# Mutations at a Nanobody Interface with a DUF732 Domain-Containing Protein

The target is a DUF732 domain-containing protein from Mycobacteriaceae.

Target sequence: MSWVARFTAPLAAGCVPAVALVGAWITPATAHADDSSFMKYLNSHGYTARYADDEPISEPSVRALGHMICENLRVGRSVAVQAPNYPAWPQFILIAEAAQHELCPGV

Starting nanobody, numbered sequentially along the chain shown: QVQLQESGGGLVQAGGSLRLSCAASGSSFTVDAWGWYRQAPGKQRELVAAIPEDGYAIYANSVKGRFTISRDNAANTVYLQMNSLKPEDTAVYYCNVYVSPNPRSAELYWGQGTQVTVSS

Predicted structure:
């Protein structure tokens, strides 16, 4: 699920400077869910790519988890509520931080 | 693009079993994860089980030991075996699938849902 700017709308509530340009509006770029930036966040913050039993986690699997975390956030299930479902993922909190930062920052 | 069809829901007595299926069809795609979610009346949708590409299944605590997620990659199908069913398992069950056509995004598709009713 990604949001594409149709036009308009600043990012943060109430703090977009109005730049009145003749014939143009400066619209903020709409952030798509960006699996590359999600993986960069993980790799720069100590992600080890290991399950609790020391087996490797595939990149598609951790990308899917990031999106699953975002879906659960959208329905009001906090990271703390989600975490007990993921005992095989010792870095679940880091993955959730990366997801909130890079996949669903408006959630 | 990707269409999902759930089947296998129905009415069952407490302690009984059901097996849900969800088949994906559409253009060629690679599955990153399958998921089963449920929504009971007056409640928010919740995760039931998921199986990522590498096969490490995820379960909600309320279903651990009773439900098993599995998949058949050649058939593009995910299953949910539900044993020891309880009245609190009554809900509409939805499957979903995450596919990643490129490293910049994932696409999420949902099924229409199938009703599971567990009578006491």
């Amino acid at each position: 699920m990604s949001w594409v700017a149709r036009f308009t709308a600043p990012l943060a509530a109430g703090c977009v400077p109005a730049v009145a340009l003749v014939g143009a509006w400066i619209t903020p770029a709409t952030a798509h869910a960006d699996d590359s930036s999600f993986m960069k966040y993980l790799n720069s913050h100590g992600y080890t790519a290991r399950y609790a039993d020391d087996e490797p986690i595939s990149e598609p699997s951790v990308r899917a988890l990031g999106h699953m975390i975002c879906e659960n956030l959208r329905v009001g299930r906090s990271v703390a509520v989600q975490a007990p479902n993921y005992p095989a993922w010792p870095q679940f909190i880091l993955i959730a931080e990366a997801a909130q930062h890079e996949l669903c920052p408006g959630v | 693009q990707v269409q999902l069809q759930e089947s296998g829901g129905g009415l069952v007595q407490a302690g009984g079993s059901l097996r849900l299926s969800c088949a994906a069809s559409g253009s060629s795609f690679t599955v990153d994860a399958w998921g089963w979610y449920r929504q009971a009346p007056g409640k928010q949708r919740e995760l039931v089980a998921a199986i990522p590409e590498d096969g490490y299944a995820i379960y909600a605590n309320s279903v651990k030991g009773r439900f098993t997620i599995s998949r058949d990659n050649a058939a593009n199908t995910v299953y949910l075996q539900m044993n020891s069913l309880k009245p609190e398992d009554t809900a509409v069950y939805y499957c979903n699938v995450y596919v990643s056509p490129n490293p910049r995004s994932a696409e999420l598709y949902w099924g229409q849902g199938t009703q599971v009713t567990v009578s006491s």

Every structure and binding effect described here is a computed estimate, not a measurement, and would need to be confirmed by experiment.

## 1. D32T

The first mutation is in CDR1 of the nanobody. D32 rests against the target's P60 and forms a salt bridge with the target's R63. T32 is a smaller, uncharged replacement.

Predicted binding is strongly reduced, and the starting nanobody remains the best design so far. The model can't place this variant with confidence, so there are no new contacts to interpret. Losing the negative charge opposite R63 may contribute.

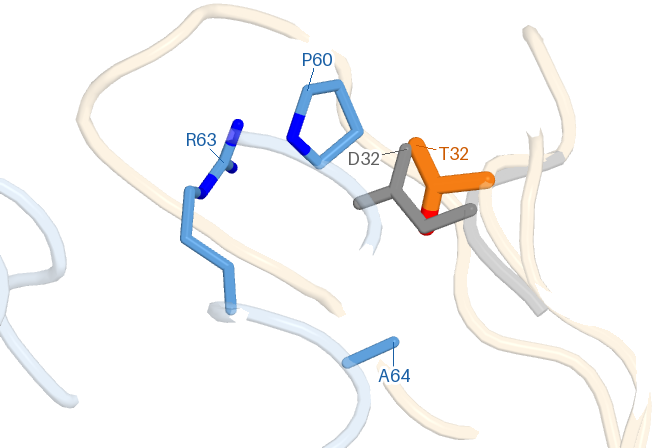
D32T in CDR1, with the old side chain in gray, the new one in orange, and the target's P60, R63 and A64 in blue. Each close-up shows one of several predicted models, with close polar atoms joined by dashes; the text counts only contacts that most of the models share.

## 2. I58S

I58, in CDR2, lies against two aromatic residues of the target, Y86 and W89. The mutation puts a small, polar serine there.

This change is computed to be highly unfavorable, so I58 is kept. S58 still touches Y86 but no longer reaches W89. Elsewhere, the binder's D54 gains a hydrogen bond to the target's S58, while the binder's E53 loses its contact with P60. A likely reason is that serine offers less nonpolar surface to the aromatic pair.

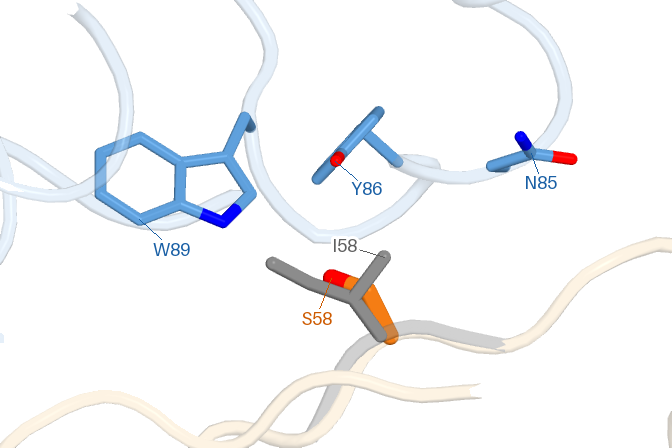
I58S in CDR2, with the old binder laid onto the new pose, near the target's N85, Y86 and W89.

## 3. D54N

D54 is one of the busiest residues in CDR2. It hydrogen-bonds to the target's Y51 and S61 and to the backbone of S58, and its own backbone also bonds to S61. Asparagine is nearly the same size but carries no charge.

The mutation is expected to hurt binding badly, and D54 stays. No reliable placement emerges for N54. Since size hardly changes, the lost negative charge is the likeliest culprit, perhaps because it strengthened those hydrogen bonds.

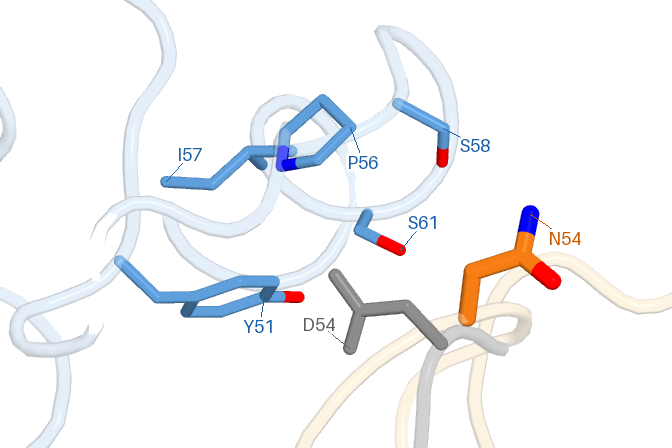
D54N in CDR2, near the target's Y51, P56, I57, S58 and S61.

## 4. Y98S

In CDR3, Y98 lies against the target's H67 and M68, and its side chain hydrogen-bonds to the backbone of H67. Serine keeps a hydroxyl but loses the aromatic ring.

The predicted effect is negative, though not among the most severe, and the best design so far is unchanged. S98 makes only slight contact with the target's A64. The binder's W110 gains a contact with the target's E71, which evidently doesn't compensate. The missing ring probably explains much of the loss.

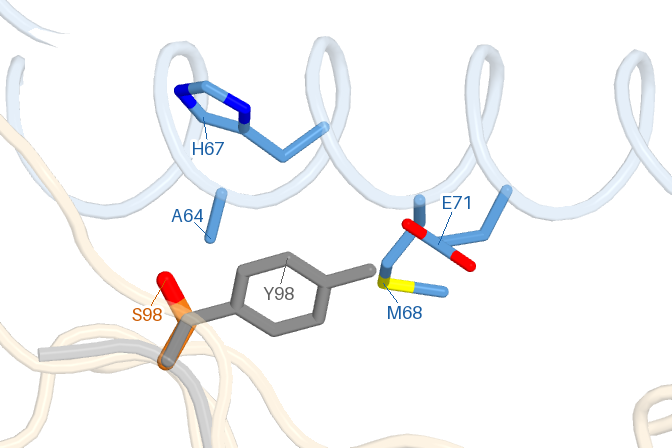
Y98S in CDR3, near the target's A64, H67, M68 and E71.

## 5. P52F

P52, in CDR2, touches only the target's S61. Phenylalanine is larger and aromatic.

Predicted binding is about the same, so the mutation is not carried forward. F52 reaches much further, contacting the target's S61, A64, L65, M68 and W89. In exchange, the binder's Y56 loses its hydrogen bond and its packing to D53, and I58 loses W89. The new nonpolar contacts and these losses may roughly cancel.

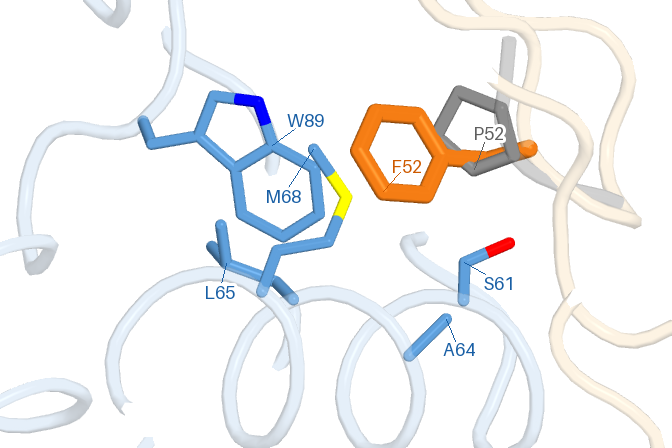
P52F in CDR2, near the target's S61, A64, L65, M68 and W89.

## 6. D32I + P103K + L108S

This variant combines three mutations. D32 has the P60 contact and R63 salt bridge already described. In CDR3, P103 lightly touches the target's D35 and S36, while L108 lies against E71.

Together the mutations are predicted to be very harmful, and none is kept. None of the three new side chains has a dependable position, so the contacts can't explain the result. I32 does remove the charge facing R63, but the variant can't show how much each mutation matters.

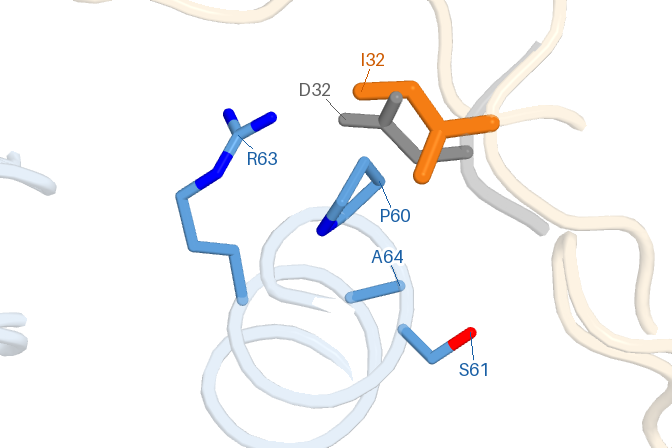
D32I, with the variant laid onto the earlier design's pose, near the target's P60, S61, R63 and A64.

## 7. S100Y

S100, in CDR3, makes a hydrogen bond to the target's R63. Tyrosine also has a hydroxyl, but it sits on a far bulkier aromatic side chain.

The variant falls far behind the best design so far in predicted binding, and S100 is retained. Y100 can't be placed confidently. Its size is a plausible problem, if the space around S100 is limited.

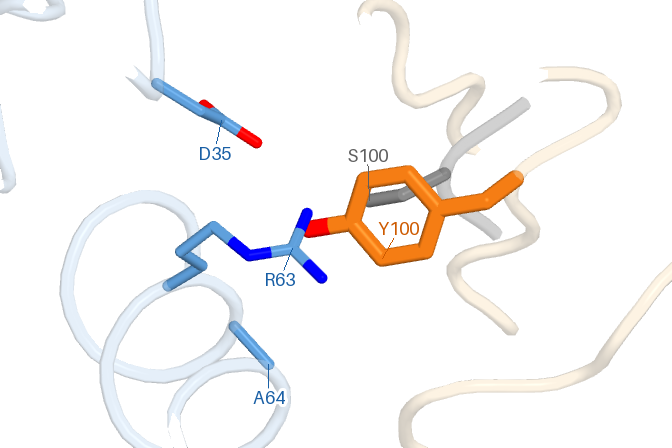
S100Y in CDR3, with the variant laid onto the earlier design's pose, near the target's D35, R63 and A64.

## 8. E53F

The binder's E53, in CDR2, hydrogen-bonds to the target's S58 and touches P60, while its backbone bonds to S61. Phenylalanine replaces a charged, hydrogen-bonding side chain with a nonpolar one.

A large loss of binding is predicted, and E53 remains. The nanobody shifts on the target, leaving F53 only lightly touching S58 and S61. Phenylalanine can't replace the side-chain hydrogen bond to S58, which may be part of the reason.

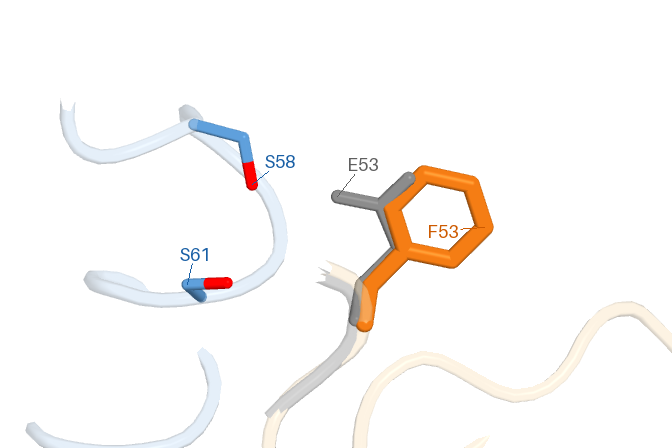
E53F in CDR2, with the old binder laid onto the new pose, near the target's S58 and S61.

## 9. D32Q + I58V + R104T

Here D32, beside P60 and R63, becomes glutamine, and I58, against Y86 and W89, becomes the slightly smaller valine. R104, in CDR3, becomes threonine; it forms a salt bridge with the target's D34 and a backbone-to-backbone hydrogen bond with D35.

The combination is computed to be strongly unfavorable and is set aside. The model offers no trustworthy contacts for the new residues. Q32 and T104 each remove a charge that faces an opposite charge on the target, a reasonable suspicion, but the mutations aren't tested separately.

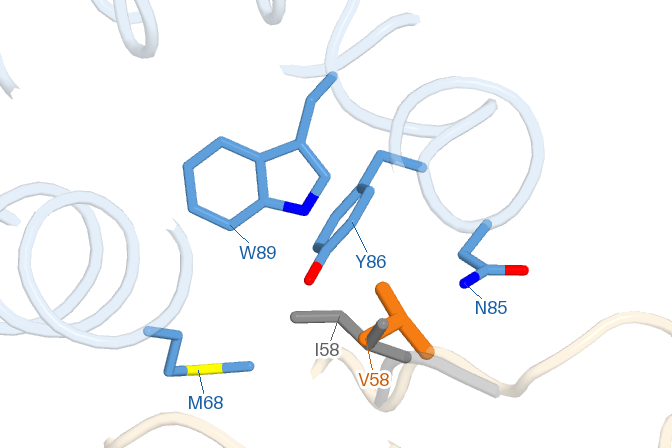
I58V, with the variant laid onto the earlier design's pose, near the target's M68, N85, Y86 and W89.

## 10. D32S + S100Y + L108G

Three positions change again: D32 with its salt bridge to R63, S100 with its hydrogen bond to the same arginine, and L108 with its contact to E71.

Predicted binding is much worse, so all three original residues stay. The interface can't be modelled with confidence. S100Y is also predicted to be very harmful alone, so it may well contribute here; the shares of D32S and L108G remain unknown.

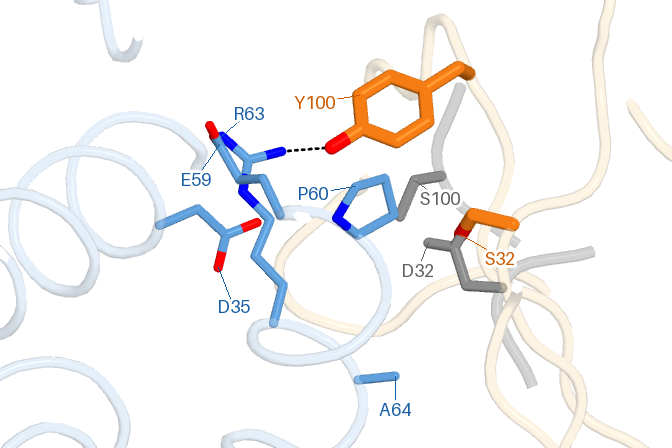
D32S and S100Y, near the target's D35, E59, P60, R63 and A64.

## 11. D32N + P52F + L108E

This variant makes D32 a neutral asparagine, replaces P52 with phenylalanine, and turns L108 into a negatively charged glutamate. The old residues touch P60 and R63, S61, and E71, respectively.

Predicted binding is improved, and all three mutations are carried forward in the new best design so far. N32 keeps P60 but not the salt bridge, while F52 contacts S61, A64, L65, M68 and W89. The binder's S100 gains a hydrogen bond to D35, the backbone of N102 gains one to R63, and W110 now touches E71. There are costs: Y56 loses packing on D53, I58 loses W89, and N61 loses a backbone bond to N85.

E108 sits near the like-charged E71, so that pairing is unlikely to be the source of the gain. P52F alone is about neutral, which suggests that the combination matters, but the credit can't be divided.

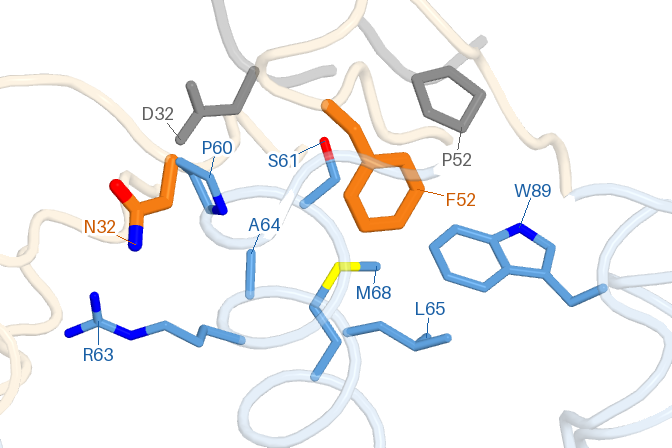
P52F and D32N, near the target's P60, S61, R63, A64, L65, M68 and W89.

## 12. I58S

The isoleucine-to-serine mutation returns, now in the updated design. Here I58 touches Y86 but not W89, which F52 contacts instead.

This time the mutation is predicted to be helpful, and S58 joins the best design so far. It keeps the Y86 contact. The binder's R104 regains a backbone-to-backbone hydrogen bond with D35, while Y56 loses A88 and S100 loses its bond to D35. With F52 already covering W89, giving up isoleucine's nonpolar surface probably costs less than before.

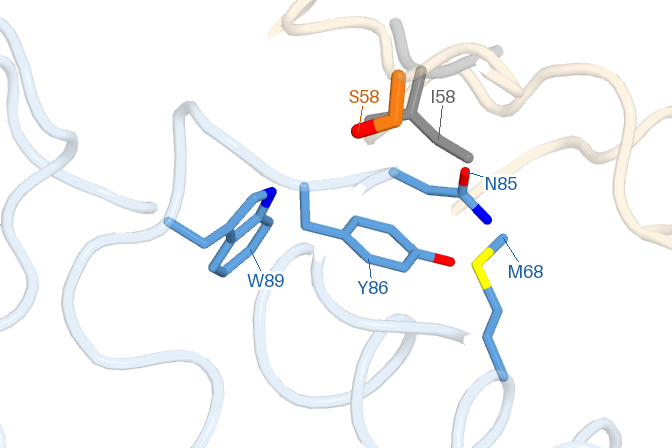
I58S in the updated design, near the target's M68, N85, Y86 and W89.

## 13. S58N

The binder's S58, which touches the target's Y86, now becomes asparagine, a larger polar residue.

Predicted binding is reduced, so S58 stays. Yet N58 keeps Y86 and adds a side-chain hydrogen bond to the backbone of N85. The contacts therefore don't explain the loss; the extra bulk is only a possible cause.

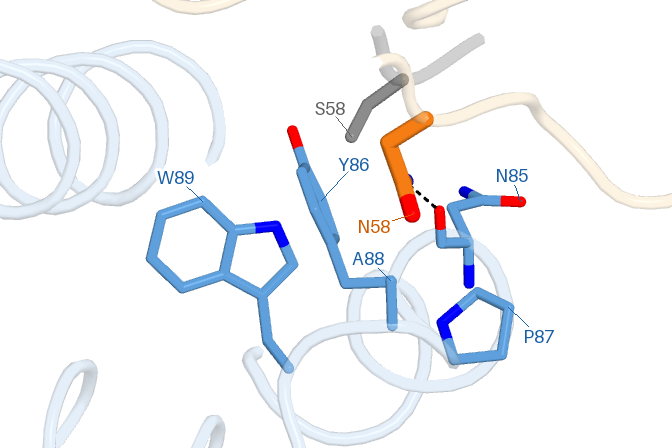
S58N in CDR2, near the target's N85, Y86, P87, A88 and W89.

## 14. S58A

Alanine is close to serine in size but lacks the hydroxyl. The starting point is again S58 and its contact with Y86.

The swap is expected to be harmless but not helpful, with binding about the same, and S58 is kept. A58 touches both Y86 and W89. The serine hydroxyl therefore seems to matter little here.

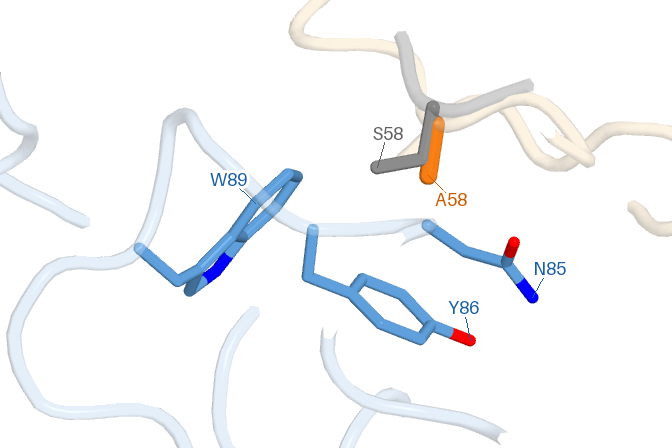
S58A in CDR2, near the target's N85, Y86 and W89.

## 15. Y98S

Y98 is tested again in the best design so far, where it lies against the target's H67 and M68. Serine again removes the ring.

Binding is predicted to be far weaker, and Y98 stays. The nanobody adopts a different pose, in which S98 hydrogen-bonds to the backbone of P84 and touches N85 and P87. Losing the large aromatic side chain probably weakens the original arrangement.

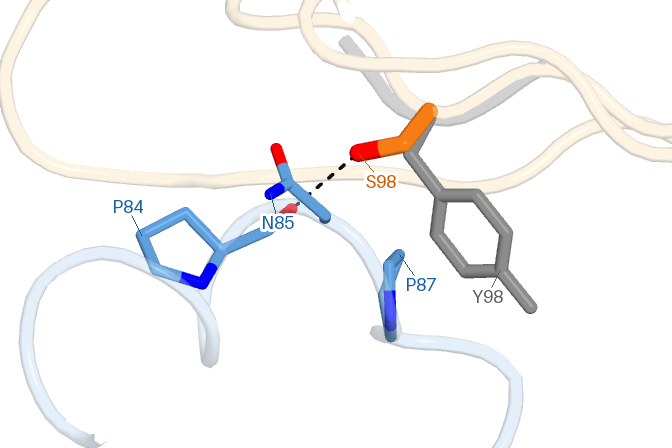
Y98S in the updated design, with the old binder laid onto the new pose, near the target's P84, N85 and P87.

## 16. N32Y + R104I + A106F

N32 touches P60, R104 pairs with D34 and bonds to D35 through its backbone, and A106 lies against H67. The replacements are two aromatic residues and, at 104, a nonpolar one.

The combined effect is predicted to be negative, and none of the mutations is kept. Y32 contacts P60 and R63 and hydrogen-bonds to R63. F106 touches H32, R63, A64 and H67, and its backbone bonds with that of H32. But I104 only grazes D34 and R63, and S100, N102 and S105 all lose hydrogen bonds to R63. The lost R104 charge pair may outweigh the added contacts, though the variant doesn't isolate it.

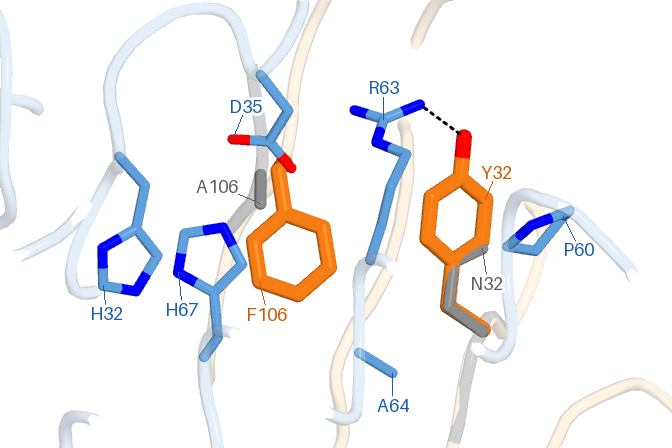
A106F and N32Y, with the old binder laid onto the new pose, near the target's H32, D35, P60, R63, A64 and H67.

## 17. D54L + Y56I + R104H

D54 holds its hydrogen bonds to Y51, S58 and S61. Y56 lies against Y51 and D53 and hydrogen-bonds to D53, while R104 pairs with D34. All three are replaced.

The variant is predicted to bind far worse, and the best design so far stands. L54 touches only E55, I56 keeps only Y51, and the backbone of H104 bonds to R63. The binder's E46 gains a salt bridge with R77, and E53 gains hydrogen bonds to Y51 and the backbone of S58, but F52 loses S61 and A64. Replacing polar groups with nonpolar ones at 54 and 56 likely hurts, though the shares can't be separated.

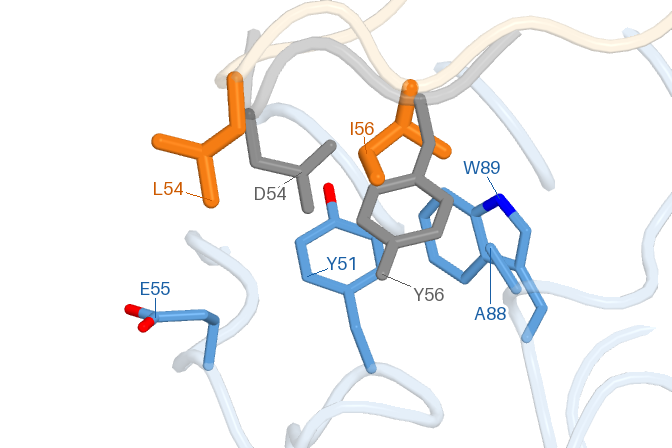
D54L and Y56I, with the old binder laid onto the new pose, near the target's Y51, E55, A88 and W89.

## The best design

The best design is the one reached with I58S in the twelfth variant. It carries D32N, P52F, I58S and L108E, and its predicted binding is far better than that of the starting nanobody.

Final nanobody: QVQLQESGGGLVQAGGSLRLSCAASGSSFTVNAWGWYRQAPGKQRELVAAIFEDGYASYANSVKGRFTISRDNAANTVYLQMNSLKPEDTAVYYCNVYVSPNPRSAEEYWGQGTQVTVSS

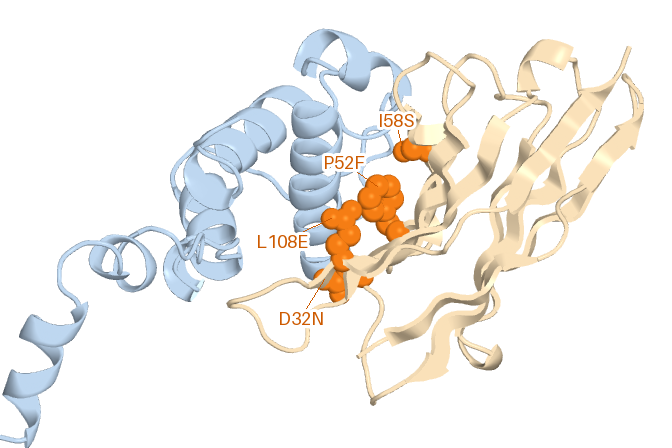
The whole final complex, with the target in pale blue, the nanobody in pale orange, and the side chains that differ from the start as orange spheres.

## What this target wants from a binder

The predictions favor a polar, partly charged CDR2 edge. D54 should stay aspartate, since even neutral asparagine is predicted to hurt badly, and E53 should keep its hydrogen-bonding carboxylate. Y56 looks useful beside Y51 and D53, but it is tested only in a combination.

Next to that edge, the target's A64, L65, M68 and W89 offer a nonpolar surface. Phenylalanine at 52 covers it, with a gain seen only in combination. Once F52 is present, position 58 favors a small residue: serine and alanine are about equal, and asparagine is worse. With P52, isoleucine is better than serine, so the two positions should be considered together.

In CDR3, Y98 should keep its aromatic ring, and S100 should stay small. R104 suits the acidic D34, and every variant that replaces it is predicted to be worse, but always alongside other mutations. At position 32, asparagine works within the improved combination, while threonine alone is harmful; the other replacements are tested only in groups. E108 belongs to the best design despite facing E71, so its own value remains uncertain.